# Designing a minibinder against a NUDIX domain-containing protein

The target is a NUDIX domain-containing protein from Pseudonocardiaceae.

Target sequence: MIGSIDVIANGIVCYDQSLLLSRRGGWDFWTLPGDSVKPGEPIEEALKRTLQTALRTPLHSHDLSSVVESMESADGRPNHELHFLFDVELDEPVQDNAGSDIETRWFWWGDIDSVDIRPSALANQVRDPAFEQRVWIPATCSVNEEAVRSG

Starting binder sequence: MDEEFSELMKMLFEDMFDVLEPLKKKNKSKGNYFMRKFFRIISKAWPKHKDKSFEEKKDAALDVADKLREILLALIEQ

A model of the two together, with the target as the first chain:
Amino acid sequence: MIGSIDVIANGIVCYDQSLLLSRRGGWDFWTLPGDSVKPGEPIEEALKRTLQTALRTPLHSHDLSSVVESMESADGRPNHELHFLFDVELDEPVQDNAGSDIETRWFWWGDIDSVDIRPSALANQVRDPAFEQRVWIPATCSVNEEAVRSG
Amino acid sequence: MDEEFSELMKMLFEDMFDVLEPLKKKNKSKGNYFMRKFFRIISKAWPKHKDKSFEEKKDAALDVADKLREILLALIEQ
């Protein structure tokens, strides 16, 4: 269907001053670990499915932090996405660099500003969260500079 | 150098835990959000200059932590 909206469950997983990020093979950028929610699948089950598979450990707890709208996918292609971002706690640390298709790696929180995290809507939420927490984070409006006719 | 920063961050986080824990008990979602925000504020305030002594870096971080503690205590009391 043209114009469908993807629903994605992403985890903000922190341990020992570090944030967990993931990337698919061939990417030179990182994103929050997560996966698309399947039809009929509760969003929290999608979160558990993707994170427990990637981390090979059960989650201790998870809490919804925000729902972030993005008008582009992680690789920059136009795509309308709703990202349900969960704060995730683990019982025990996990090592980085899992499996062949998806790499996970811990990044020091102090270095996050220098890491290429995409899409920018998600990057903004981990680098510089607003002082006042907002559950709903809408996409910013685009300004079409080429269509400046009539105000 | 990275080890020095990491150890200082652990000390500061443990010192602030007693302030952040009551906030998390009062509202888990807000507590987790403020813990991330607190961590980022401290990380950005930490001077990463090679020419500064460890004592100078520690003093700067403690000054930021003191200001954050006052803000957090005011938020908890509301």
């Amino acid at each position: 269907m043209i114009g469908s909206i993807d629903v994605i469950a992403n985890g903000i997983v922190c341990y020992d001053q570090s944030l967990l990020l993931s990337r698919r093979g061939g990417w030179d950028f990182w994103t929050l670990p997560g996966d698309s929610v399947k039809p009929g699948e509760p969003i929290e089950e999608a979160l558990k499915r993707t994170l427990q598979t990637a981390l090979r450990t059960p989650l201790h707890s998870h809490d919804l932090s925000s729902v972030v709208e993005s008008m582009e996918s992680a690789d920059g292609r136009p795509n309308h996405e709703l990202h349900f971002l969960f704060d995730v706690e683990l019982d025990e640390p996990v090592q980085d660099n899992a499996g062949s298709d998806i790499e996970t790696r811990w990044f020091w929180w102090g270095d996050i500003d220098s890491v290429d995290i995409r899409p920018s809507a998600l990057a903004n939420q981990v680098r510089d969260p607003a002082f006042e927490q907002r559950v709903w984070i809408p996409a910013t409006c685009s300004v079409n500079e080429e269509a400046v006719r009539s105000g | 150098m990275d080890e020095e920063f990491s150890e200082l961050m652990k000390m500061l986080f443990e010192d602030m835990f007693d302030v952040l824990e009551p906030l998390k008990k009062k509202n888990k979602s807000k507590g987790n959000y403020f813990m991330r925000k607190f961590f980022r504020i401290i990380s950005k305030a930490w001077p990463k200059h090679k020419d500064k002594s460890f004592e100078e870096k520690k003093d700067a971080a403690l000054d930021v932590a003191d200001k954050l503690r006052e803000i957090l205590l005011a938020l908890i009391e509301q």

All structures here are computer models, and every effect on binding is predicted by scoring them rather than measured.

## 1. Phe39Val and Arg40Glu

The first variant makes two substitutions in the binder's second helix, Phe39Val and Arg40Glu, and scores below the starting design. Originally, Phe39 rests against target Gln17 and Trp109, while Arg40 forms a salt bridge with target Asp113 and hydrogen bonds to the target backbone at Trp109 and Arg127. The variant cannot be placed reliably, but a smaller side chain at 39 and a negative charge facing an aspartate are both plausible costs.

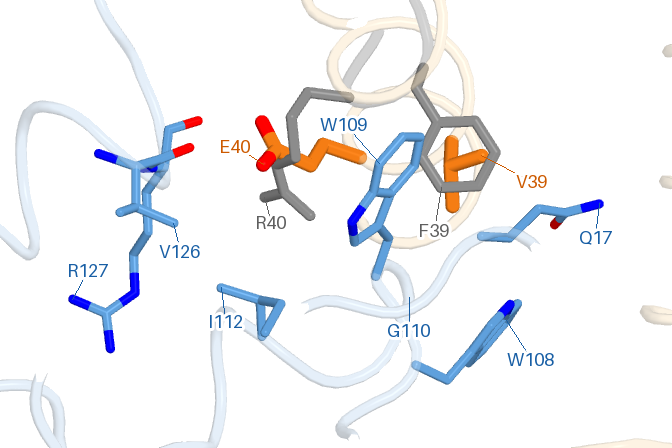
Arg40Glu and Phe39Val near target Gln17, Trp109 and Arg127, with old side chains in gray, new ones in orange and target residues in blue. Dashes in these pictures mark polar contacts in a single prediction; the text follows the consensus of the predictions, so the two can differ.

## 2. Ser6Phe and Phe34Pro

Combining Ser6Phe in helix 1 with Phe34Pro in helix 2 is predicted to weaken binding, so the starting design stays. Binder Ser6 lies against target Trp108, whereas Phe34 has no consistent target contact. No dependable model of the new complex emerges. Proline, which lacks a backbone NH, may disrupt the helix, and phenylalanine may be too bulky at 6.

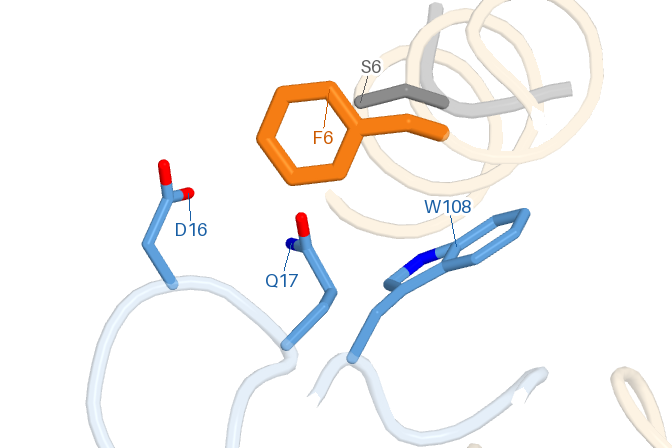
Ser6Phe beside target Asp16, Gln17 and Trp108.

## 3. Phe5Tyr and Arg40Tyr

With Phe5Tyr and Arg40Tyr, the modelled interaction gets stronger, and this variant becomes the best design so far. Binder Tyr5 meets target Trp108 as phenylalanine did. Tyr40 exchanges the salt bridge to target Asp113 for a hydrogen bond and lies against target Trp109, Ile112, Arg127 and Pro129. An aromatic ring with a polar tip seems suited to this partly nonpolar patch, although the two substitutions are not tested separately.

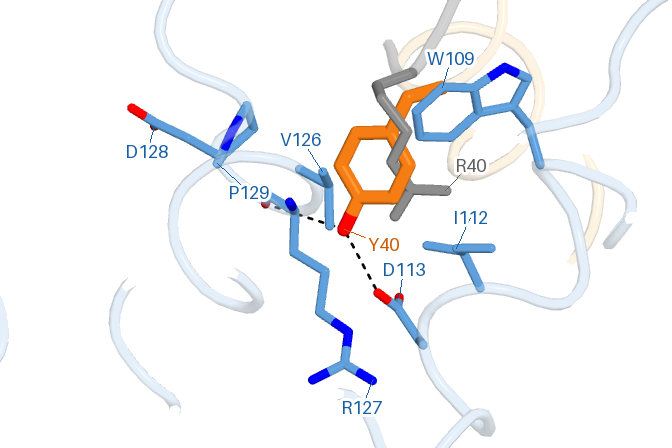
Arg40Tyr among target Trp109, Ile112, Asp113, Arg127 and Pro129.

## 4. Lys28Arg and Leu72Ala

Adding Lys28Arg in helix 2 and Leu72Ala in helix 3 gives a better predicted binder, and both are kept. Where Lys28 simply touches target Asp63, arginine forms a salt bridge with it and also reaches target Ser61. Its broad guanidinium group pairs well with a carboxylate, which may explain the gain. Neither residue at binder position 72 engages the target consistently, though an effect through the fold is possible.

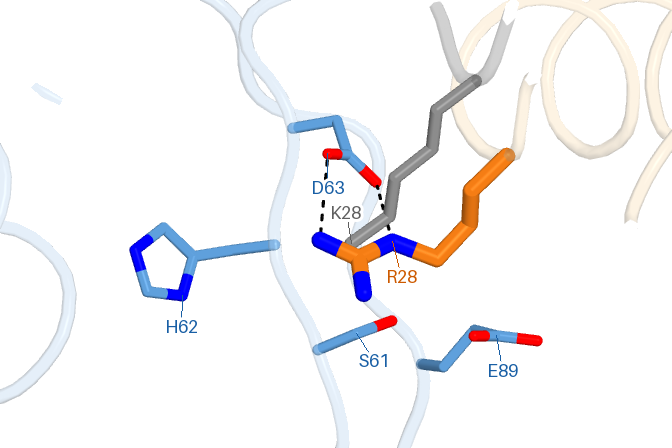
Lys28Arg with target Ser61, His62, Asp63 and Glu89.

## 5. Tyr33Val and Glu77Asn

The variant carrying Tyr33Val and Glu77Asn scores below the best design so far. In helix 2, Tyr33 hydrogen bonds to the backbone of target Ala130 and touches target Phe131 and Gln133. Valine loses that bond and sits against target Pro129 and Gln133, while binder Met9, Arg28 and Ser29 also lose contacts. These shifts may be the cost, but Glu77Asn, away from the interface in helix 3, could contribute.

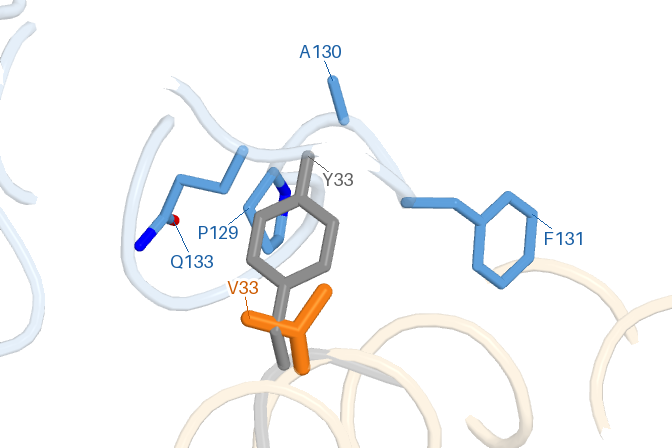
Tyr33Val near target Pro129, Ala130, Phe131 and Gln133, with the old binder superimposed on the new pose.

## 6. Tyr33Phe and Arg36Glu

After Tyr33Phe and Arg36Glu, predicted binding is far weaker. Binder Arg36 normally lies across target Ile12, Cys14 and Trp109, hydrogen bonds to target Ser65 and forms a salt bridge with target Asp87. Glutamate would be expected to repel that aspartate, and Phe33 lacks the hydroxyl that bonds to the target backbone. Both explanations are inferences, since the variant's placement is uncertain.

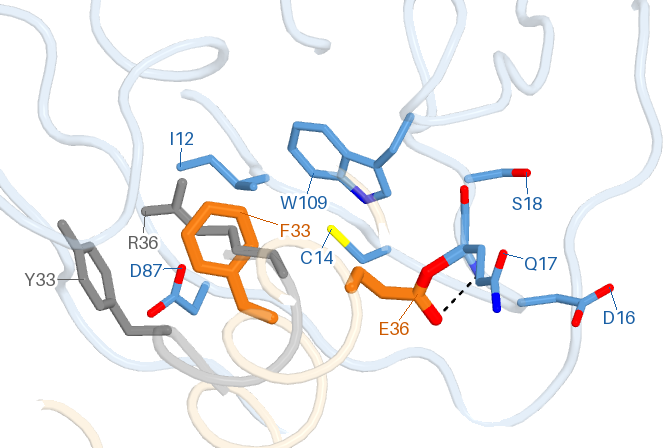
Arg36Glu and Tyr33Phe with target Ile12, Cys14, Asp87 and Trp109.

## 7. Phe39Asp, Ser43Ile and Pro47Leu

Three substitutions along helix 2, Phe39Asp, Ser43Ile and Pro47Leu, are together predicted to strengthen binding and are carried forward. Asp39 keeps the contacts with target Gln17 and Trp109. Ser43 touches only target Trp109, whereas isoleucine also reaches target Gln17 and Trp108, and Leu47 makes new contact with target Trp108 and Gly110. Binder Tyr5 also gains hydrogen bonds to target Gln17 and Trp108. Covering the two tryptophans with aliphatic side chains is a likely benefit, and removing proline may steady the helix.

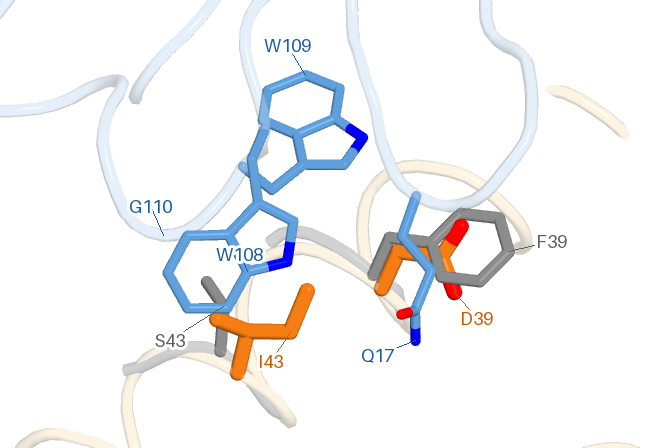
Ser43Ile and Phe39Asp beside target Gln17, Trp108, Trp109 and Gly110.

## 8. Asn32Arg and Arg36Tyr

Asn32Arg with Arg36Tyr makes a poorer predicted binder. Arg32 gains salt bridges to target Asp63 and Glu89, but binder Lys24 loses its own bridge to that glutamate. Tyr36 still covers target Ile12 and Cys14, yet gives up arginine's bonds to target Ser65 and Asp87. The result suggests that new charge pairs at 32 do not make up for the polar contacts lost.

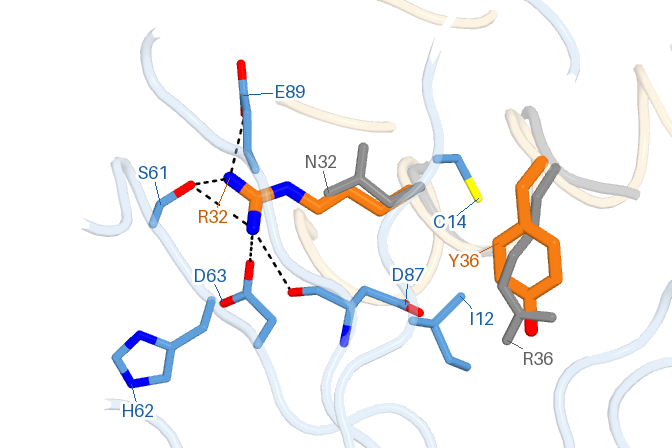
Arg36Tyr and Asn32Arg among target Ile12, Cys14, Asp63, Asp87 and Glu89.

## 9. Ser29Val and Lys37Ser

When Ser29Val and Lys37Ser enter helix 2, the modelled interaction gets weaker. Ser29 hydrogen bonds to target Gln133 and the backbone of target Leu64, whereas valine only rests on target Ser65. Ser37 stays against target Phe131 but loses lysine's bonds to the target backbone at Gln125 and Asp128, probably because it is too short. Either loss could matter.

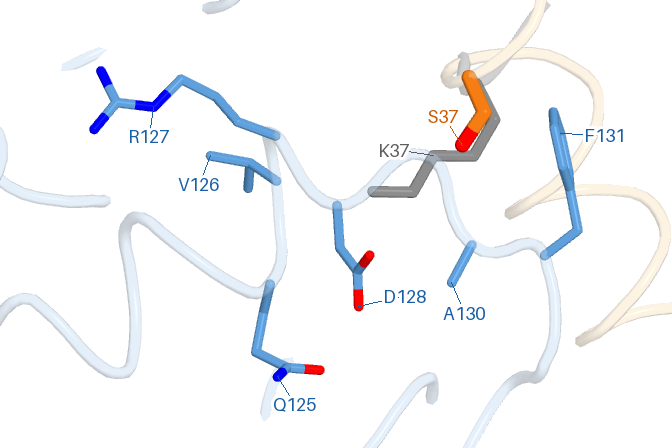
Lys37Ser near target Gln125, Asp128 and Phe131.

## 10. Leu12Val and Tyr33Val

The variant with Leu12Val and Tyr33Val scores above the best design so far and replaces it. Position 12, in helix 1, has no consistent target contact before or after. Val33 keeps only the contact with target Gln133, but binder Lys37 now bonds to the backbone of target Ala130, as tyrosine did, and binder Arg36 reaches target Trp109. A smaller residue may let these neighbors settle. Tyr33Val also appears in variant 5 with the opposite outcome, so the accompanying substitution or the surrounding sequence appears to matter.

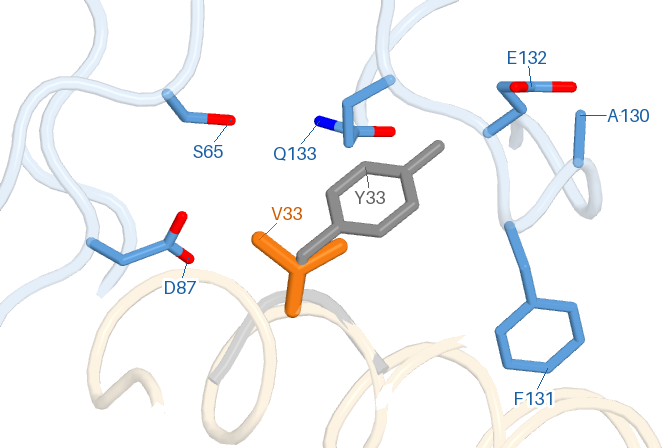
Tyr33Val with target Ala130, Phe131 and Gln133.

## 11. Ile41Leu and Ile42Val

Ile41Leu and Ile42Val, both in helix 2, leave predicted binding about the same and are not adopted. Leu41 preserves the contact with target Phe131 and adds target Pro129, while position 42 stays off the interface. Both substitutions conserve aliphatic character, which may be why they are tolerated.

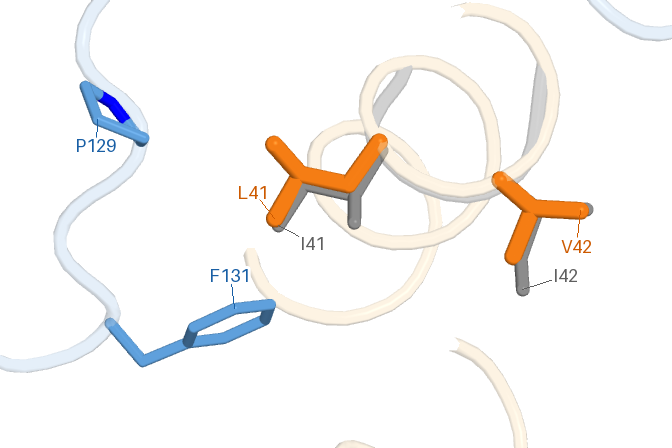
Ile41Leu and Ile42Val with target Pro129 and Phe131.

## 12. Tyr5Phe and Phe34Met

Pairing Tyr5Phe with Phe34Met is predicted to weaken binding. Phe5 still lies on target Trp108 but, without a hydroxyl, loses the hydrogen bonds to that residue and to target Gln17. Met34 touches target Phe131 as phenylalanine does. The missing hydroxyl is the more visible cost, though replacing a rigid ring with a flexible chain at 34 may also count.

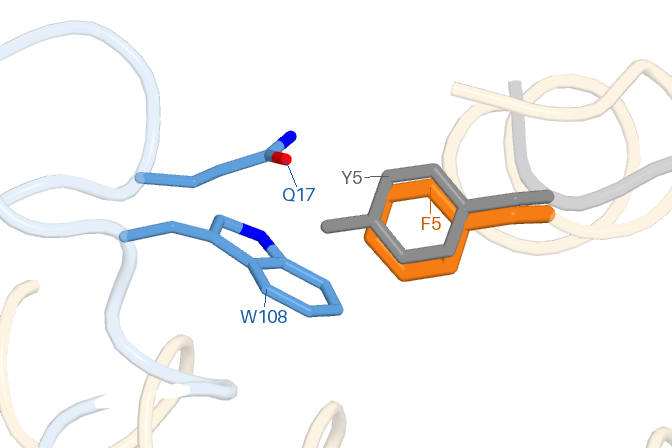
Tyr5Phe beside target Gln17 and Trp108.

## 13. Lys30Leu and Ile71Lys

With Lys30Leu in helix 2 and Ile71Lys in helix 3, predicted binding is weaker. Lys30 has no regular partner on the target, and leucine only grazes target Gln133. Lys71 retains isoleucine's contact with target Phe131 but brings a charge into a nonpolar cluster, which is probably unfavorable.

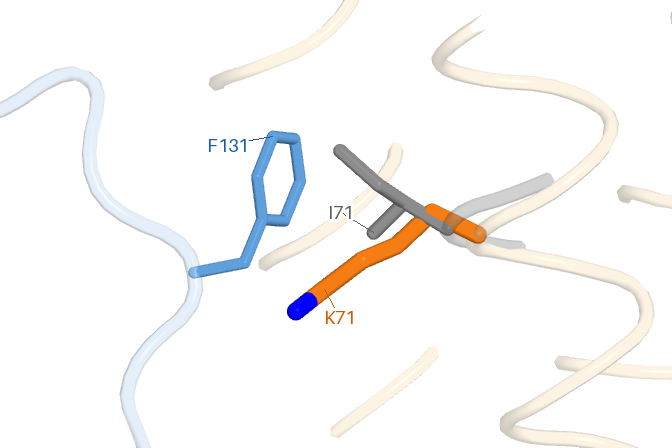
Ile71Lys next to target Phe131.

## 14. Met1Ala and Asp39Asn

The Met1Ala and Asp39Asn variant scores roughly level with the best design so far, which is retained. The binder's first residue stays clear of the target in either form. Asp39 rests against target Gln17, while asparagine only brushes target Gln17 and Trp109. A negative charge at 39 therefore seems unnecessary.

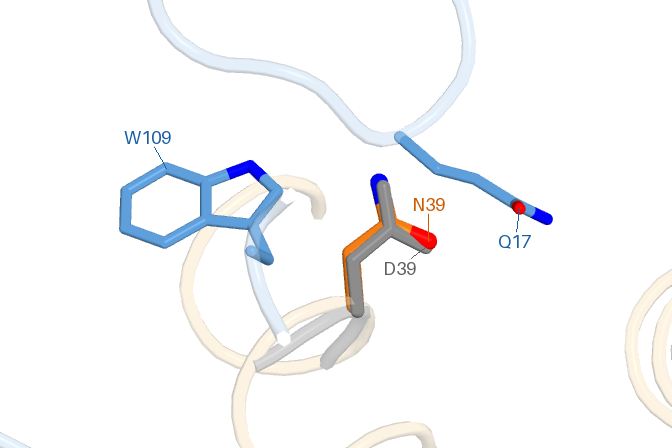
Asp39Asn near target Gln17 and Trp109.

## 15. Lys30Leu, Lys57Ala and Ile76Leu

Together, Lys30Leu, Lys57Ala and Ile76Leu yield a poorer predicted binder. Leu30 again skims target Gln133, and the two helix 3 positions make no lasting target contact. Farther away, binder Tyr5 loses its hydrogen bonds and binder Ile43 loses touch with target Gln17. Those losses may matter, but contacts at the substituted sites do not explain them.

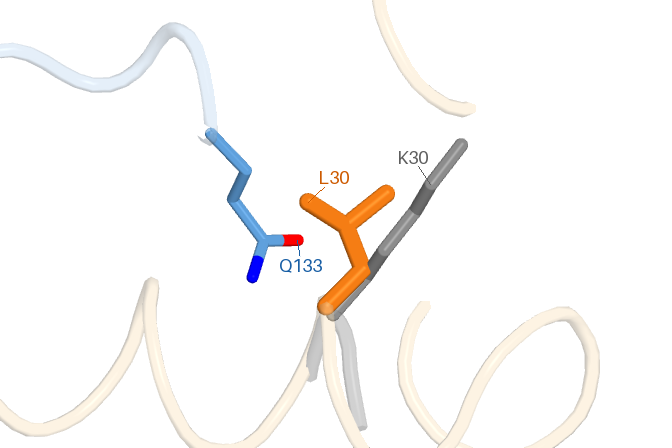
Lys30Leu with target Gln133.

## 16. Lys24His, Ser29Tyr and Val33Thr

On introducing Lys24His, Ser29Tyr and Val33Thr, the modelled interaction gets weaker. In helix 1, His24 gives up lysine's salt bridge to target Glu89. Tyr29 adds hydrogen bonds to the target backbone at Leu64 and Ser65, and Thr33 leaves target Gln133 to bond with target Asp87. Extra hydrogen bonds need not help, because polar groups must shed water to form them, and here the lost salt bridge may outweigh them.

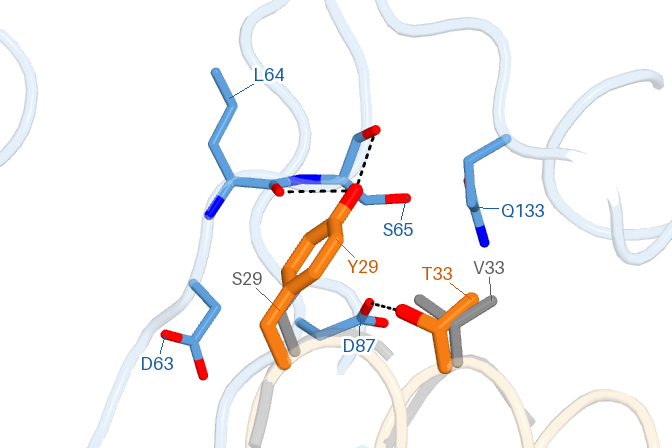
Ser29Tyr and Val33Thr among target Asp63, Leu64, Ser65, Asp87 and Gln133.

## 17. Asn32Tyr and Lys37Phe

The variant bearing Asn32Tyr and Lys37Phe scores far below the best design so far. Before the change, Asn32 touches target Glu89, and Lys37 hydrogen bonds to the target backbone at Asp128 and Ala130. A phenylalanine side chain cannot donate those bonds, and two new rings may crowd the interface. The new complex is too uncertain to confirm either idea.

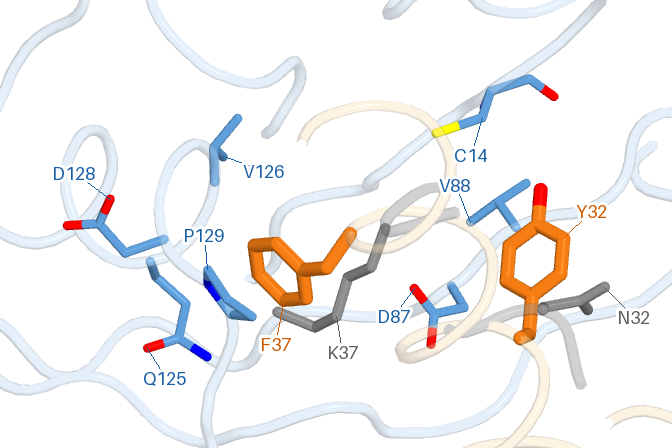
Lys37Phe and Asn32Tyr with target Asp87, Gln125, Asp128 and Pro129.

## 18. Met9Lys and Lys37Ser

Met9Lys in helix 1, combined with Lys37Ser, is predicted to weaken binding. Lys9 trades methionine's contact with target Gln17 for a salt bridge to target Asp16. Ser37 touches target Pro129 and Phe131 but makes none of lysine's backbone hydrogen bonds. A similar loss accompanies variant 9, which points toward position 37 without isolating it.

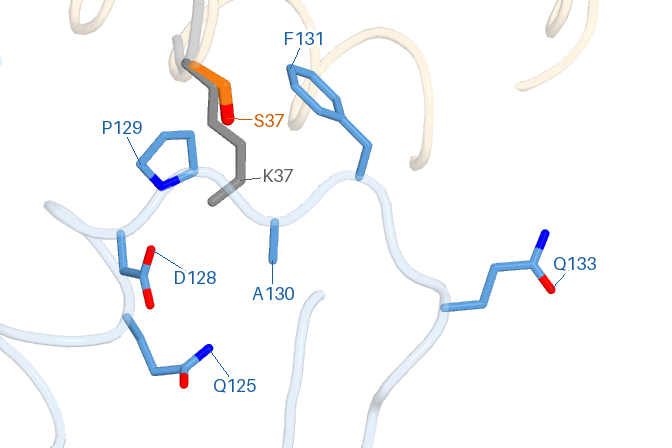
Lys37Ser beside target Asp128, Pro129, Ala130 and Phe131.

## 19. Val33Thr and Lys37His

Val33Thr with Lys37His produces a much poorer predicted binder. His37 lies against target Pro129 and Phe131 without reproducing lysine's bonds to the backbone. Thr33 again bonds to target Asp87, the partner of binder Arg36, and that arginine loses its hydrogen bond to target Ser65. Disturbing two neighboring polar anchors at once could account for the size of the drop.

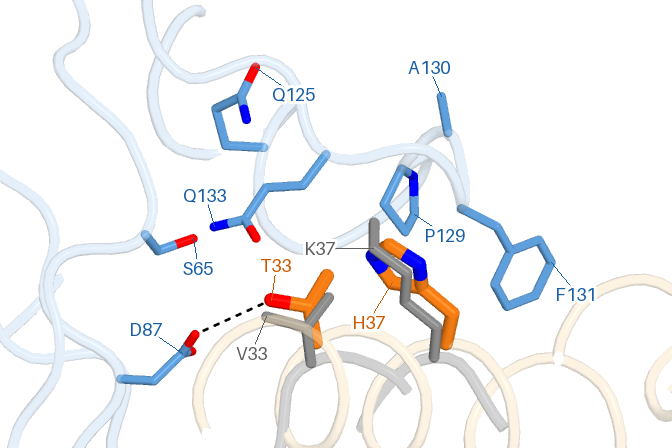
Lys37His and Val33Thr near target Ser65, Asp87, Pro129 and Phe131.

## The resulting design

Variant 10 is the best overall, with a confidently modelled interface and far stronger predicted binding than the starting design. It carries Phe5Tyr, Leu12Val, Lys28Arg, Tyr33Val, Phe39Asp, Arg40Tyr, Ser43Ile, Pro47Leu and Leu72Ala.

Final binder sequence: MDEEYSELMKMVFEDMFDVLEPLKKKNRSKGNVFMRKFDYIIIKAWLKHKDKSFEEKKDAALDVADKLREIALALIEQ

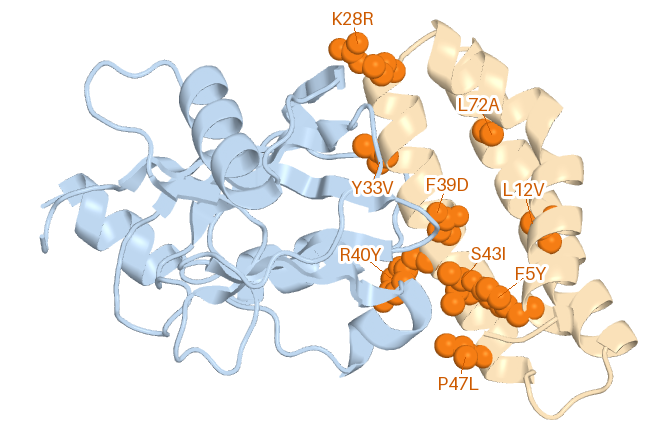
The whole final complex, with the target in pale blue, the binder in pale orange and side chains that differ from the start as orange spheres.

## What this target wants from a binder

Because every variant combines substitutions, preferences at single positions are inferred. The predictions favor an interface carried by helix 2, with two long, positive side chains at its center. Binder Arg36 pairs with target Asp87 and Ser65, and binder Lys37 reaches the backbone of the target loop at Asp128 and Ala130. Every variant that replaces either scores lower. Binder Lys24 and Arg28 extend this charge matching to target Glu89 and Asp63.

Around target Trp108 and Trp109, the predictions favor aliphatic side chains at binder positions 43 and 47, along with tyrosines at 5 and 40 that both pack and hydrogen bond. Target Phe131 appears to suit nonpolar neighbors, supplied by binder Phe34, Ile41, Leu68 and Ile71. There is some latitude, since binder position 39 accepts aspartate or asparagine and 41 accepts isoleucine or leucine. Valine at 33 needs to be judged in context.

The predictions disfavor variants with glutamate at binder position 36 or 40, proline at 34, threonine at 33, leucine at 30 or lysine at 71. They also weigh against giving up the polar contacts of binder Arg36 and Lys37 in exchange for new contacts elsewhere.